Designing a minibinder against an ATP synthase epsilon chain

The starting design was a helical minibinder of 81 residues, set against the ATP synthase epsilon chain from Burkholderiaceae.

Target sequence: MGQTLLNLTIATPLDMVVNHAAVRALRAEDESGAFGIRPGHAEFLTMLVPSVVRWVAPDGARRFCAVDGGVMTVMGGRVVAIACREAIAGDSLEWLEREVARVRAAQLDAERRVRVETVRLHAQAVRQMLRYLRGPLAPDGQDIPAAKERGQ

Starting design: DEAEEELEELEEKFPFYVKMLVDILKLAMKMYDEAREAGDEEAAEKAIRAFDKVVDILLEYVVEYIPNLKEILKEIEEEEE

Backbone model:
Amino acid sequence: MGQTLLNLTIATPLDMVVNHAAVRALRAEDESGAFGIRPGHAEFLTMLVPSVVRWVAPDGARRFCAVDGGVMTVMGGRVVAIACREAIAGDSLEWLEREVARVRAAQLDAERRVRVETVRLHAQAVRQMLRYLRGPLAPDGQDIPAAKERGQ
Amino acid sequence: DEAEEELEELEEKFPFYVKMLVDILKLAMKMYDEAREAGDEEAAEKAIRAFDKVVDILLEYVVEYIPNLKEILKEIEEEEE
């Protein structure tokens, strides 16, 4: 019987900023606010806002990683994965929170991605991903998540 | 040459990241199905939005940095069997 800890990975396309770190407890933030994850947590999927992810290492030390948002999952009651575009690990919570505030403000200034060409590329990518995930089994229209039907 | 070296670095890093994104997509589909069966419209919508966000991340970044994206995704799918 092993120790009950979370296994945390925070990755960007270019770097595994946090690589399979052992975690006693983790706190993160999504649109609904801050929340905590502990070992044994139910399967969970959410989208993070620009924020500082914080956790407690097995030795009690506090660790921090600023993320620009992203998608977070908890699987098997212990495997935590965060996929984001940019992440910065650091020792100063105050400094990281200021960096996040700048990111959040910049994202509010950024345009939103809703154009005809963007929608077509998105639809093609979703179709490709579903083909690779599901294989040759089913027609595309019946088993595909309704990502475009509701959010569009 | 230099382009070949950069490609090898990307291939080493990108297989893991793509696999992680694929695992997240699979969880989103599972949670969508479970939410629909439970009649939980908020959870179903959240799963759809998360799925869409992961696809955006993959499109926006991986297409620029992985020259053989289709081949890599195909290998990951075969390993999941």

All structures and binding outcomes described here came from a computer model's assessment of the interface, not from experiment.

The binder sat mainly on its second and third helices. Its Y17, M20, I24, L27 and V54 covered the target's strands around A11, V71, T73 and A83, while L25, F51, V55 and L58 faced the target's helical stretch from H122 to L133. Binder K30, R49 and E60 formed salt bridges with target E43, E31 and R85, respectively. Mutations always refer to the binder, and each design was built on, and compared with, the best design so far.

1. L10F/Y17W/F51H was predicted to bind worse. In helix 2, W17 still lay against target A11, T12 and P13, but lacked the tyrosine's contact with A83 and its hydrogen bond to the C84 backbone. In helix 3, the more polar H51 gave up the phenylalanine's packing on target V126 and L130. F10 reached target L133, apparently too little to compensate, and the starting design was retained.

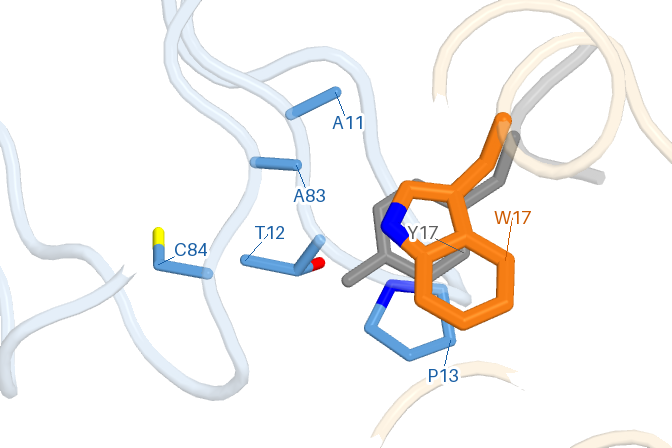
Y17W beside target A11, T12, P13, A83 and C84, with the old side chain gray, the new one orange and target residues blue. Each close-up shows one of several predicted models, with close polar atoms joined by dashes; some don't hold up in repeat predictions, and the text doesn't count them.

2. I24M/M31K/I57L was predicted to strengthen binding. Where I24 had touched only target T73, the longer, flexible M24 spread across V71, T73, A81, I82 and A83, a largely nonpolar strand surface. K31 kept contact with target L45 and added a hydrogen bond to the E43 backbone. In helix 3, I57 had grazed target A83, whereas L57 settled against P13, A83, C84 and R85. Any of these gains could have contributed, and all three mutations were carried forward as the best design so far.

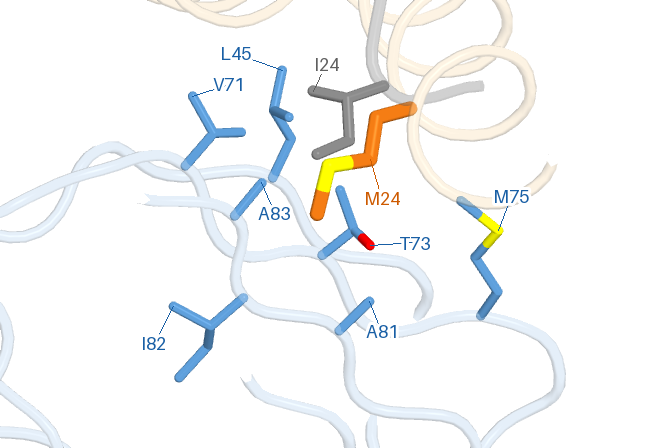
I24M among target V71, T73, A81, I82 and A83.

3. E4D/F16L/D56Q left predicted binding about the same and was not adopted. L16 lost the aromatic ring's contacts with target T9, M16 and H20, while Q56 reached target H122 and position 4 stayed off the interface. The loss and gain may have cancelled, or both may have been minor.

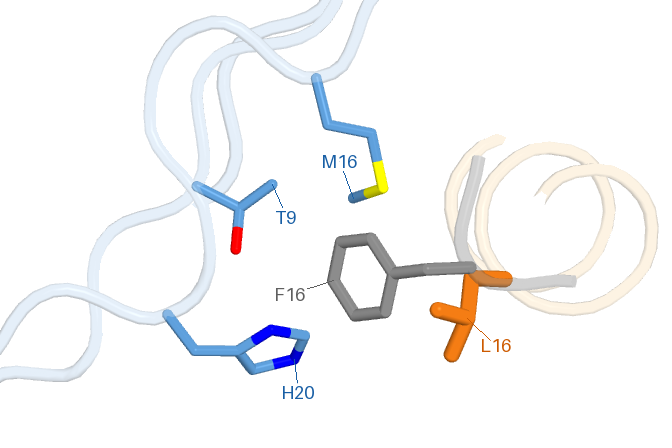
F16L near target T9, M16 and H20.

4. E4K/E6L/L57I was a much poorer predicted binder. Restoring isoleucine at 57 replaced the leucine's broad packing with glancing contacts on target G70 and A83. Isoleucine branches at the beta carbon, next to the backbone, and may fit this spot awkwardly. The helix 1 mutations could also have mattered: K4 touched target Y132, although L6 made no lasting contact.

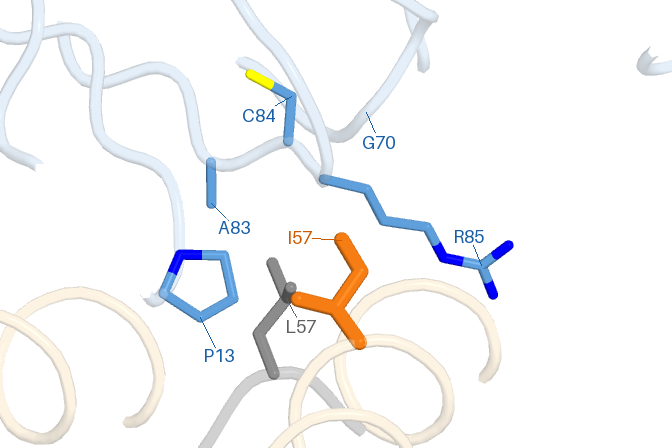
L57I with target P13, G70, A83, C84 and R85.

5. With M24V/Y32R, predicted binding was far weaker. The short V24 kept target V71 and T73 but no longer reached A81, I82 or A83, and binder L57 also lost part of its packing. Neither residue at 32 held steady contact with the target, so poorer coverage of the strands was the likelier cause.

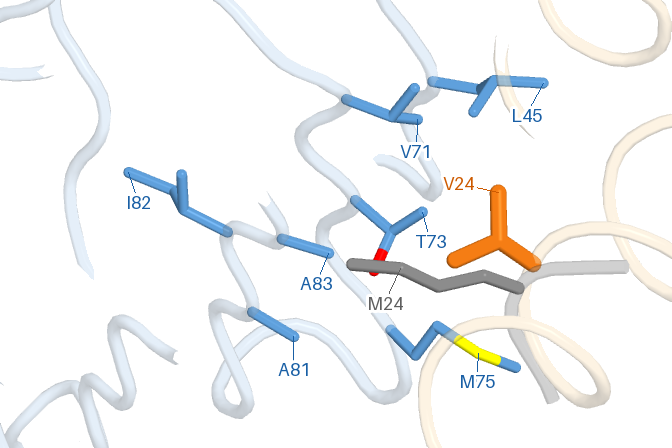
M24V against target V71, T73, A81, I82 and A83.

6. E6D/V54I made little difference to predicted binding and was set aside. I54 rested on target V71 just as valine had, its extra carbon finding no new partner, and position 6 remained away from the target.

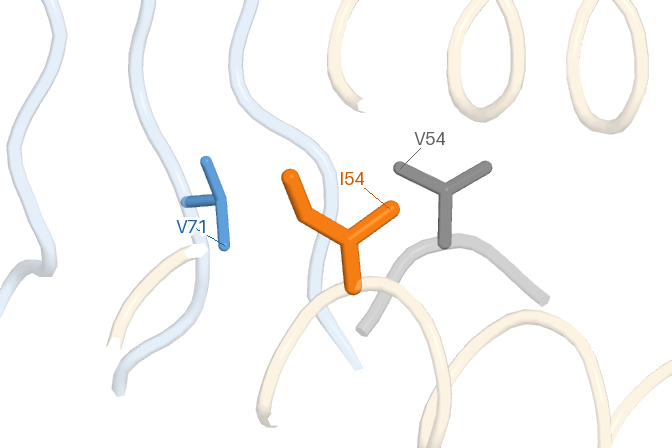
V54I beside target V71.

7. L7Q/L57A was predicted to bind about as well as the best design so far, which stayed in place. Position 7 made no steady contact either way. A57 lost all the leucine's packing, but the binder shifted, bringing its Y17 onto target A83 and its K53 onto target G70. The leucine's contacts thus seemed dispensable, perhaps because a small side chain let its neighbours compensate.

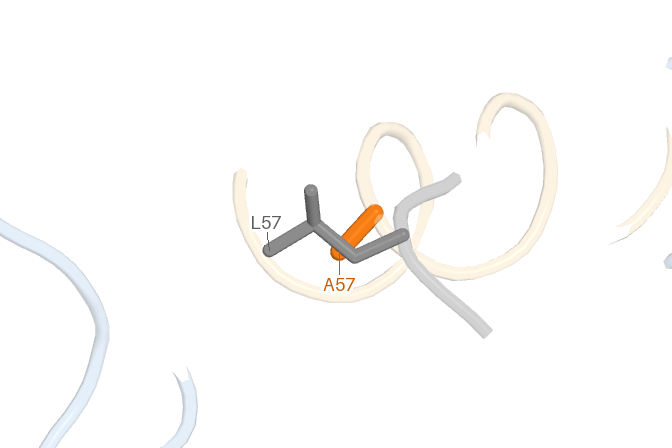
L57A, with the old binder superposed on the new pose and no target residue near enough to draw.

8. L7F/Y61M was predicted to weaken binding. Position 7 again stayed clear of the target, and M61, in helix 3, touched target P13 as the tyrosine had. Aromatic rings often stack well on proline, but the contacts themselves did not explain the decline.

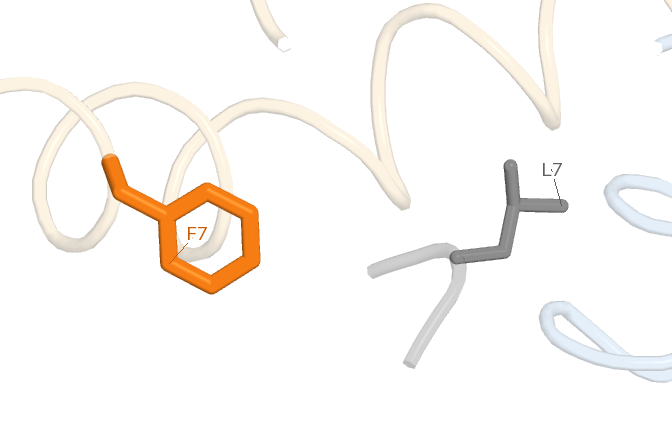
L7F, with the old binder overlaid on the new pose and no target residue close enough to show.

9. E4I/L27Y was predicted to bind much worse. I4 stayed off the interface. Y27 retained the leucine's contacts with target E43, T73 and M75, added L45, and hydrogen-bonded to the backbone of F44 and V74. However, the binder moved, its K31 losing target E43 and its D23 losing target M75. The larger ring may have made its own contacts at its neighbours' expense.

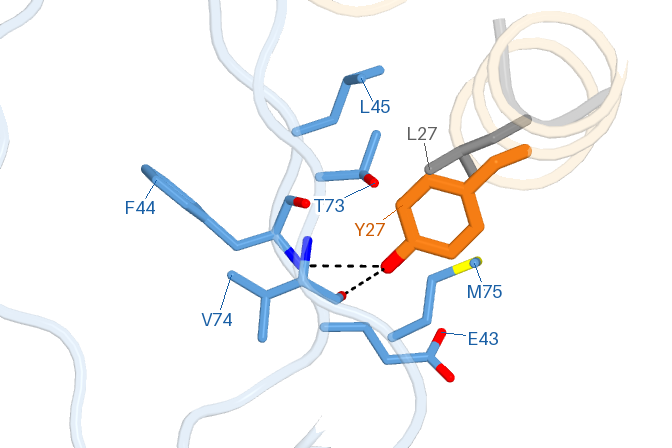
L27Y among target E43, F44, L45, T73, V74 and M75.

10. Predicted binding was much weaker for L21I/A50W/L59F. The small A50 had nestled against target L45, M47 and V71, whereas W50 touched only L45, and binder K31 and K46 lost contacts nearby. Tryptophan was probably too bulky for this close approach. The other mutations could have contributed, with F59 meeting target H122 instead of brushing M129, and I21 still only skimming target A83.

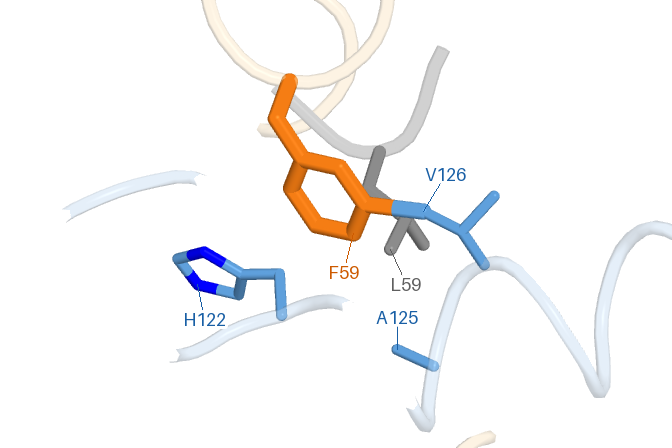
L59F near target H122, A125 and V126, with the old binder superposed on the new pose.

11. Y17Q/V22G/M24I was a far poorer predicted binder. Q17 left the target's A11–P13 patch for M16, and I24, like valine before it, reached only target V71 and T73. Position 22 had no steady contact, but glycine tends to destabilize helices. All three mutations were plausible liabilities.

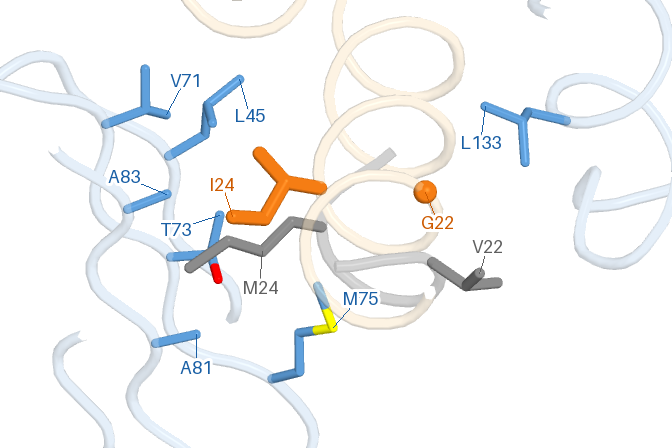
M24I and V22G with target V71, T73, A81, A83 and L133.

12. E6Q/L57T/E77Q was predicted to weaken binding greatly. Positions 6 and 77 lay off the interface, and T57 lost the packing on target P13, A83, C84 and R85. Since alanine had lost the same contacts without evident cost, lost packing alone was an unlikely explanation. Threonine shares isoleucine's beta branch, which may disturb the helix or its seating here.

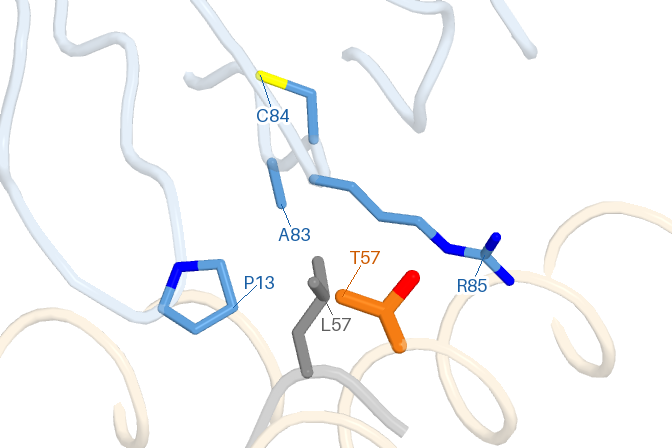
L57T beside target P13, A83, C84 and R85.

13. L25M/Y32L/K46G left predicted binding essentially unchanged and was not kept. M25 let go of target L137, G46 let go of target T46, and position 32 still had no steady partner. These contacts appeared peripheral, although a new one between binder L73 and target A125 may have offset their loss.

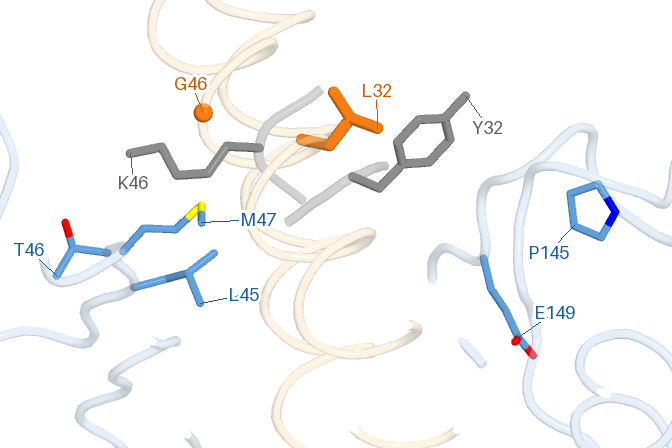
Y32L and K46G with target L45, T46, M47, P145 and E149.

14. E6M/R49K was a comparable predicted binder and was likewise not kept. K49 preserved the positive charge but lost the arginine's salt bridge to target E31, merely brushing M47, while M6 made no steady contact. The salt bridge apparently contributed little.

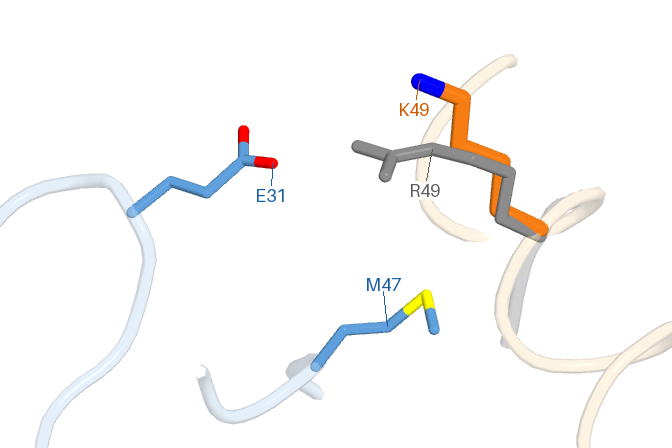
R49K near target E31 and M47.

15. With L21F/L59M, predicted binding hardly changed, and the best design so far stood. F21 and M59 turned marginal contacts into packing on target A83 and M129, respectively. Meanwhile binder Y17 exchanged target T12 for M16, and binder M29 lost target L137. The larger nonpolar side chains were accommodated without evident net benefit.

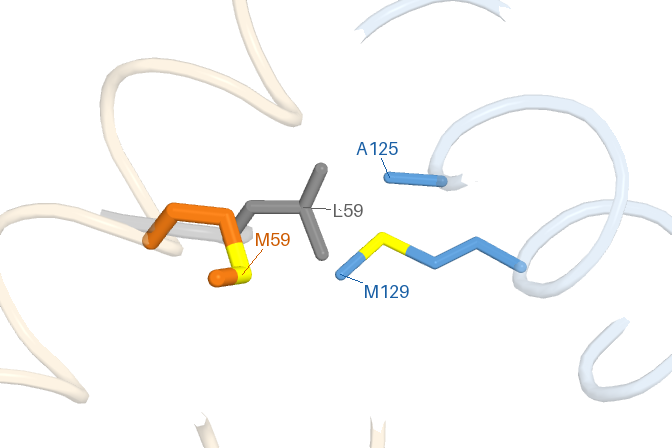
L59M beside target A125 and M129.

16. Y17E/E45D/L58Q was predicted to bind worse. E17 only grazed target A11 and M16, abandoning the ring's packing, and Q58 largely withdrew from target M129. Position 45 was outside the interface. Two nonpolar patches had been given polar partners, and either mismatch could account for the result.

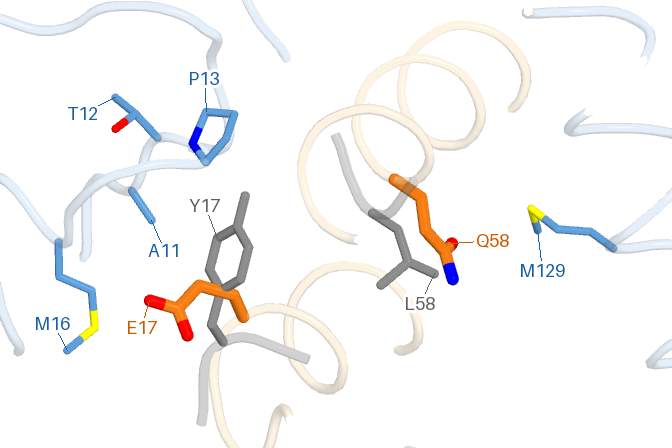
Y17E and L58Q with target A11, T12, P13, M16 and M129.

17. M20R/R49H gave far weaker predicted binding. Binder M20 had packed on target T9, A81 and A83, but R20 made only fleeting contacts, as might be expected of a charge on an uncharged strand surface. H49 traded the salt bridge with target E31 for packing on M47. Because lysine had shed that bridge harmlessly, R20 was the stronger suspect.

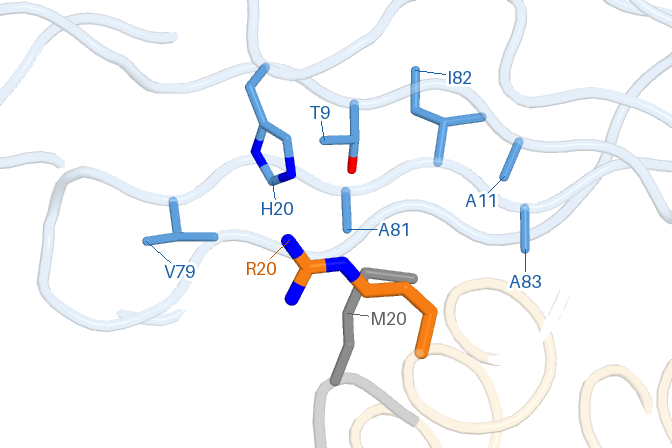
M20R near target T9, H20, A81 and A83.

18. K46I/D56E was a better predicted binder. In helix 3, the longer E56 reached target H122, which the aspartate had not steadily touched, and binder D52 gained a hydrogen bond to the same histidine. I46 only brushed target L45, T46 and M47, where lysine had packed on T46. Better engagement of H122 may have helped, but Q56 had also reached it without net gain, so the acidic group or I46 may have mattered. Both mutations were carried into the new best design so far.

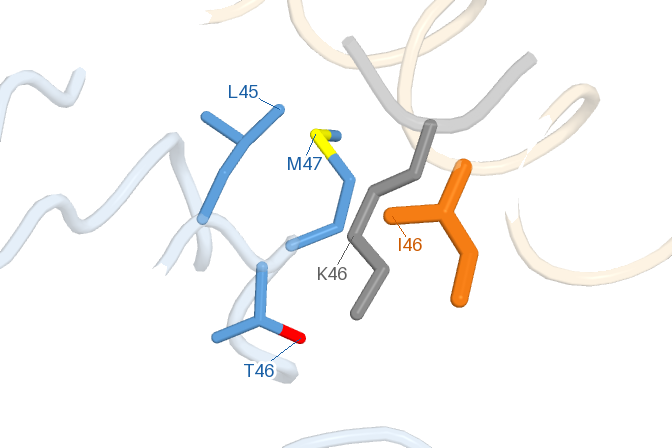
K46I beside target L45, T46 and M47.

19. Y17E/M29I/A47Y was predicted to weaken binding. E17 again left target A11, T12 and P13, this time settling on M16. I29 kept target I144 but lost D143, and Y47 packed on target L45 while binder K31 and A50 lost it. The missing tyrosine at 17 and crowding around L45 were both possible causes.

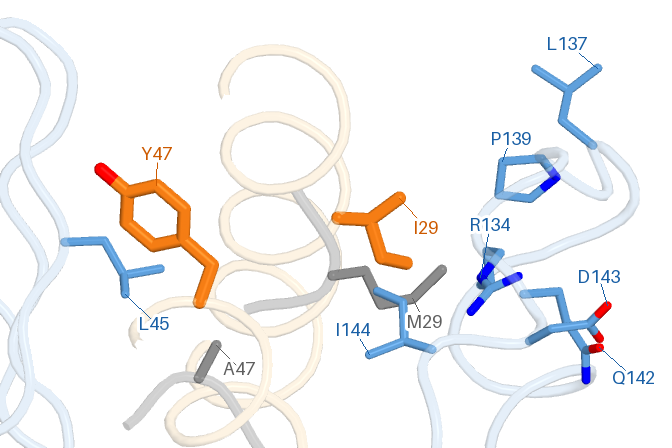
M29I and A47Y with target L45, L137, D143 and I144.

The best design overall was design 18, which carried I24M/M31K/K46I/D56E/I57L. It was predicted to bind much better than the starting design, and its interface was modelled with confidence.

Final design: DEAEEELEELEEKFPFYVKMLVDMLKLAMKKYDEAREAGDEEAAEIAIRAFDKVVELLLEYVVEYIPNLKEILKEIEEEEE

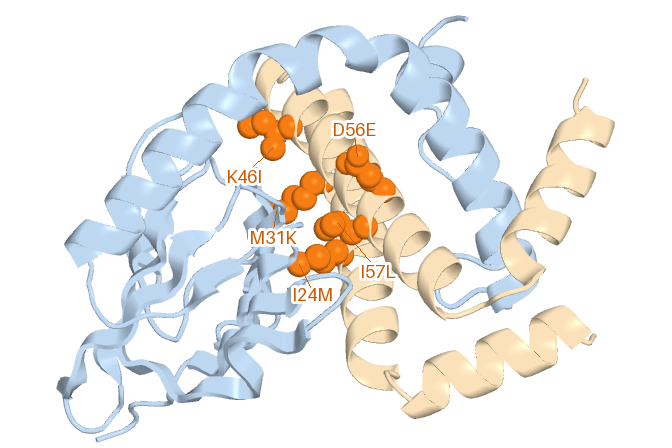
The final complex, with the target pale blue, the binder pale orange and side chains that differ from the start shown as orange spheres.

The predictions favor a binder whose helices 2 and 3 fit closely over the target's nonpolar strand surface. Most mutations were tested in groups, so the preferences at individual positions are inferences. In helix 2, they point to tyrosine at 17 against target A11–P13, methionine at 20 over target A81 and A83, and a long, unbranched methionine at 24 spanning target V71 to A83. Leucine at 27 and lysine at 31 suit the edge formed by target E43 and L45.

In helix 3, the predictions favor a small residue at 50, valine or isoleucine at 54, and leucine at 57, where alanine is also tolerated. Nonpolar L58 suits target M129, and acidic D52 and E56 suit target H122. The favored design has isoleucine at 46, although it makes little contact, and the salt bridge from 49 appears optional.

The predictions argue against polar or charged replacements at 17, 20 and 58, beta-branched residues at 24 and 57, and large aromatic rings at 27 and 50. Extra contacts from one side chain offer little predicted benefit when its neighbours lose their own.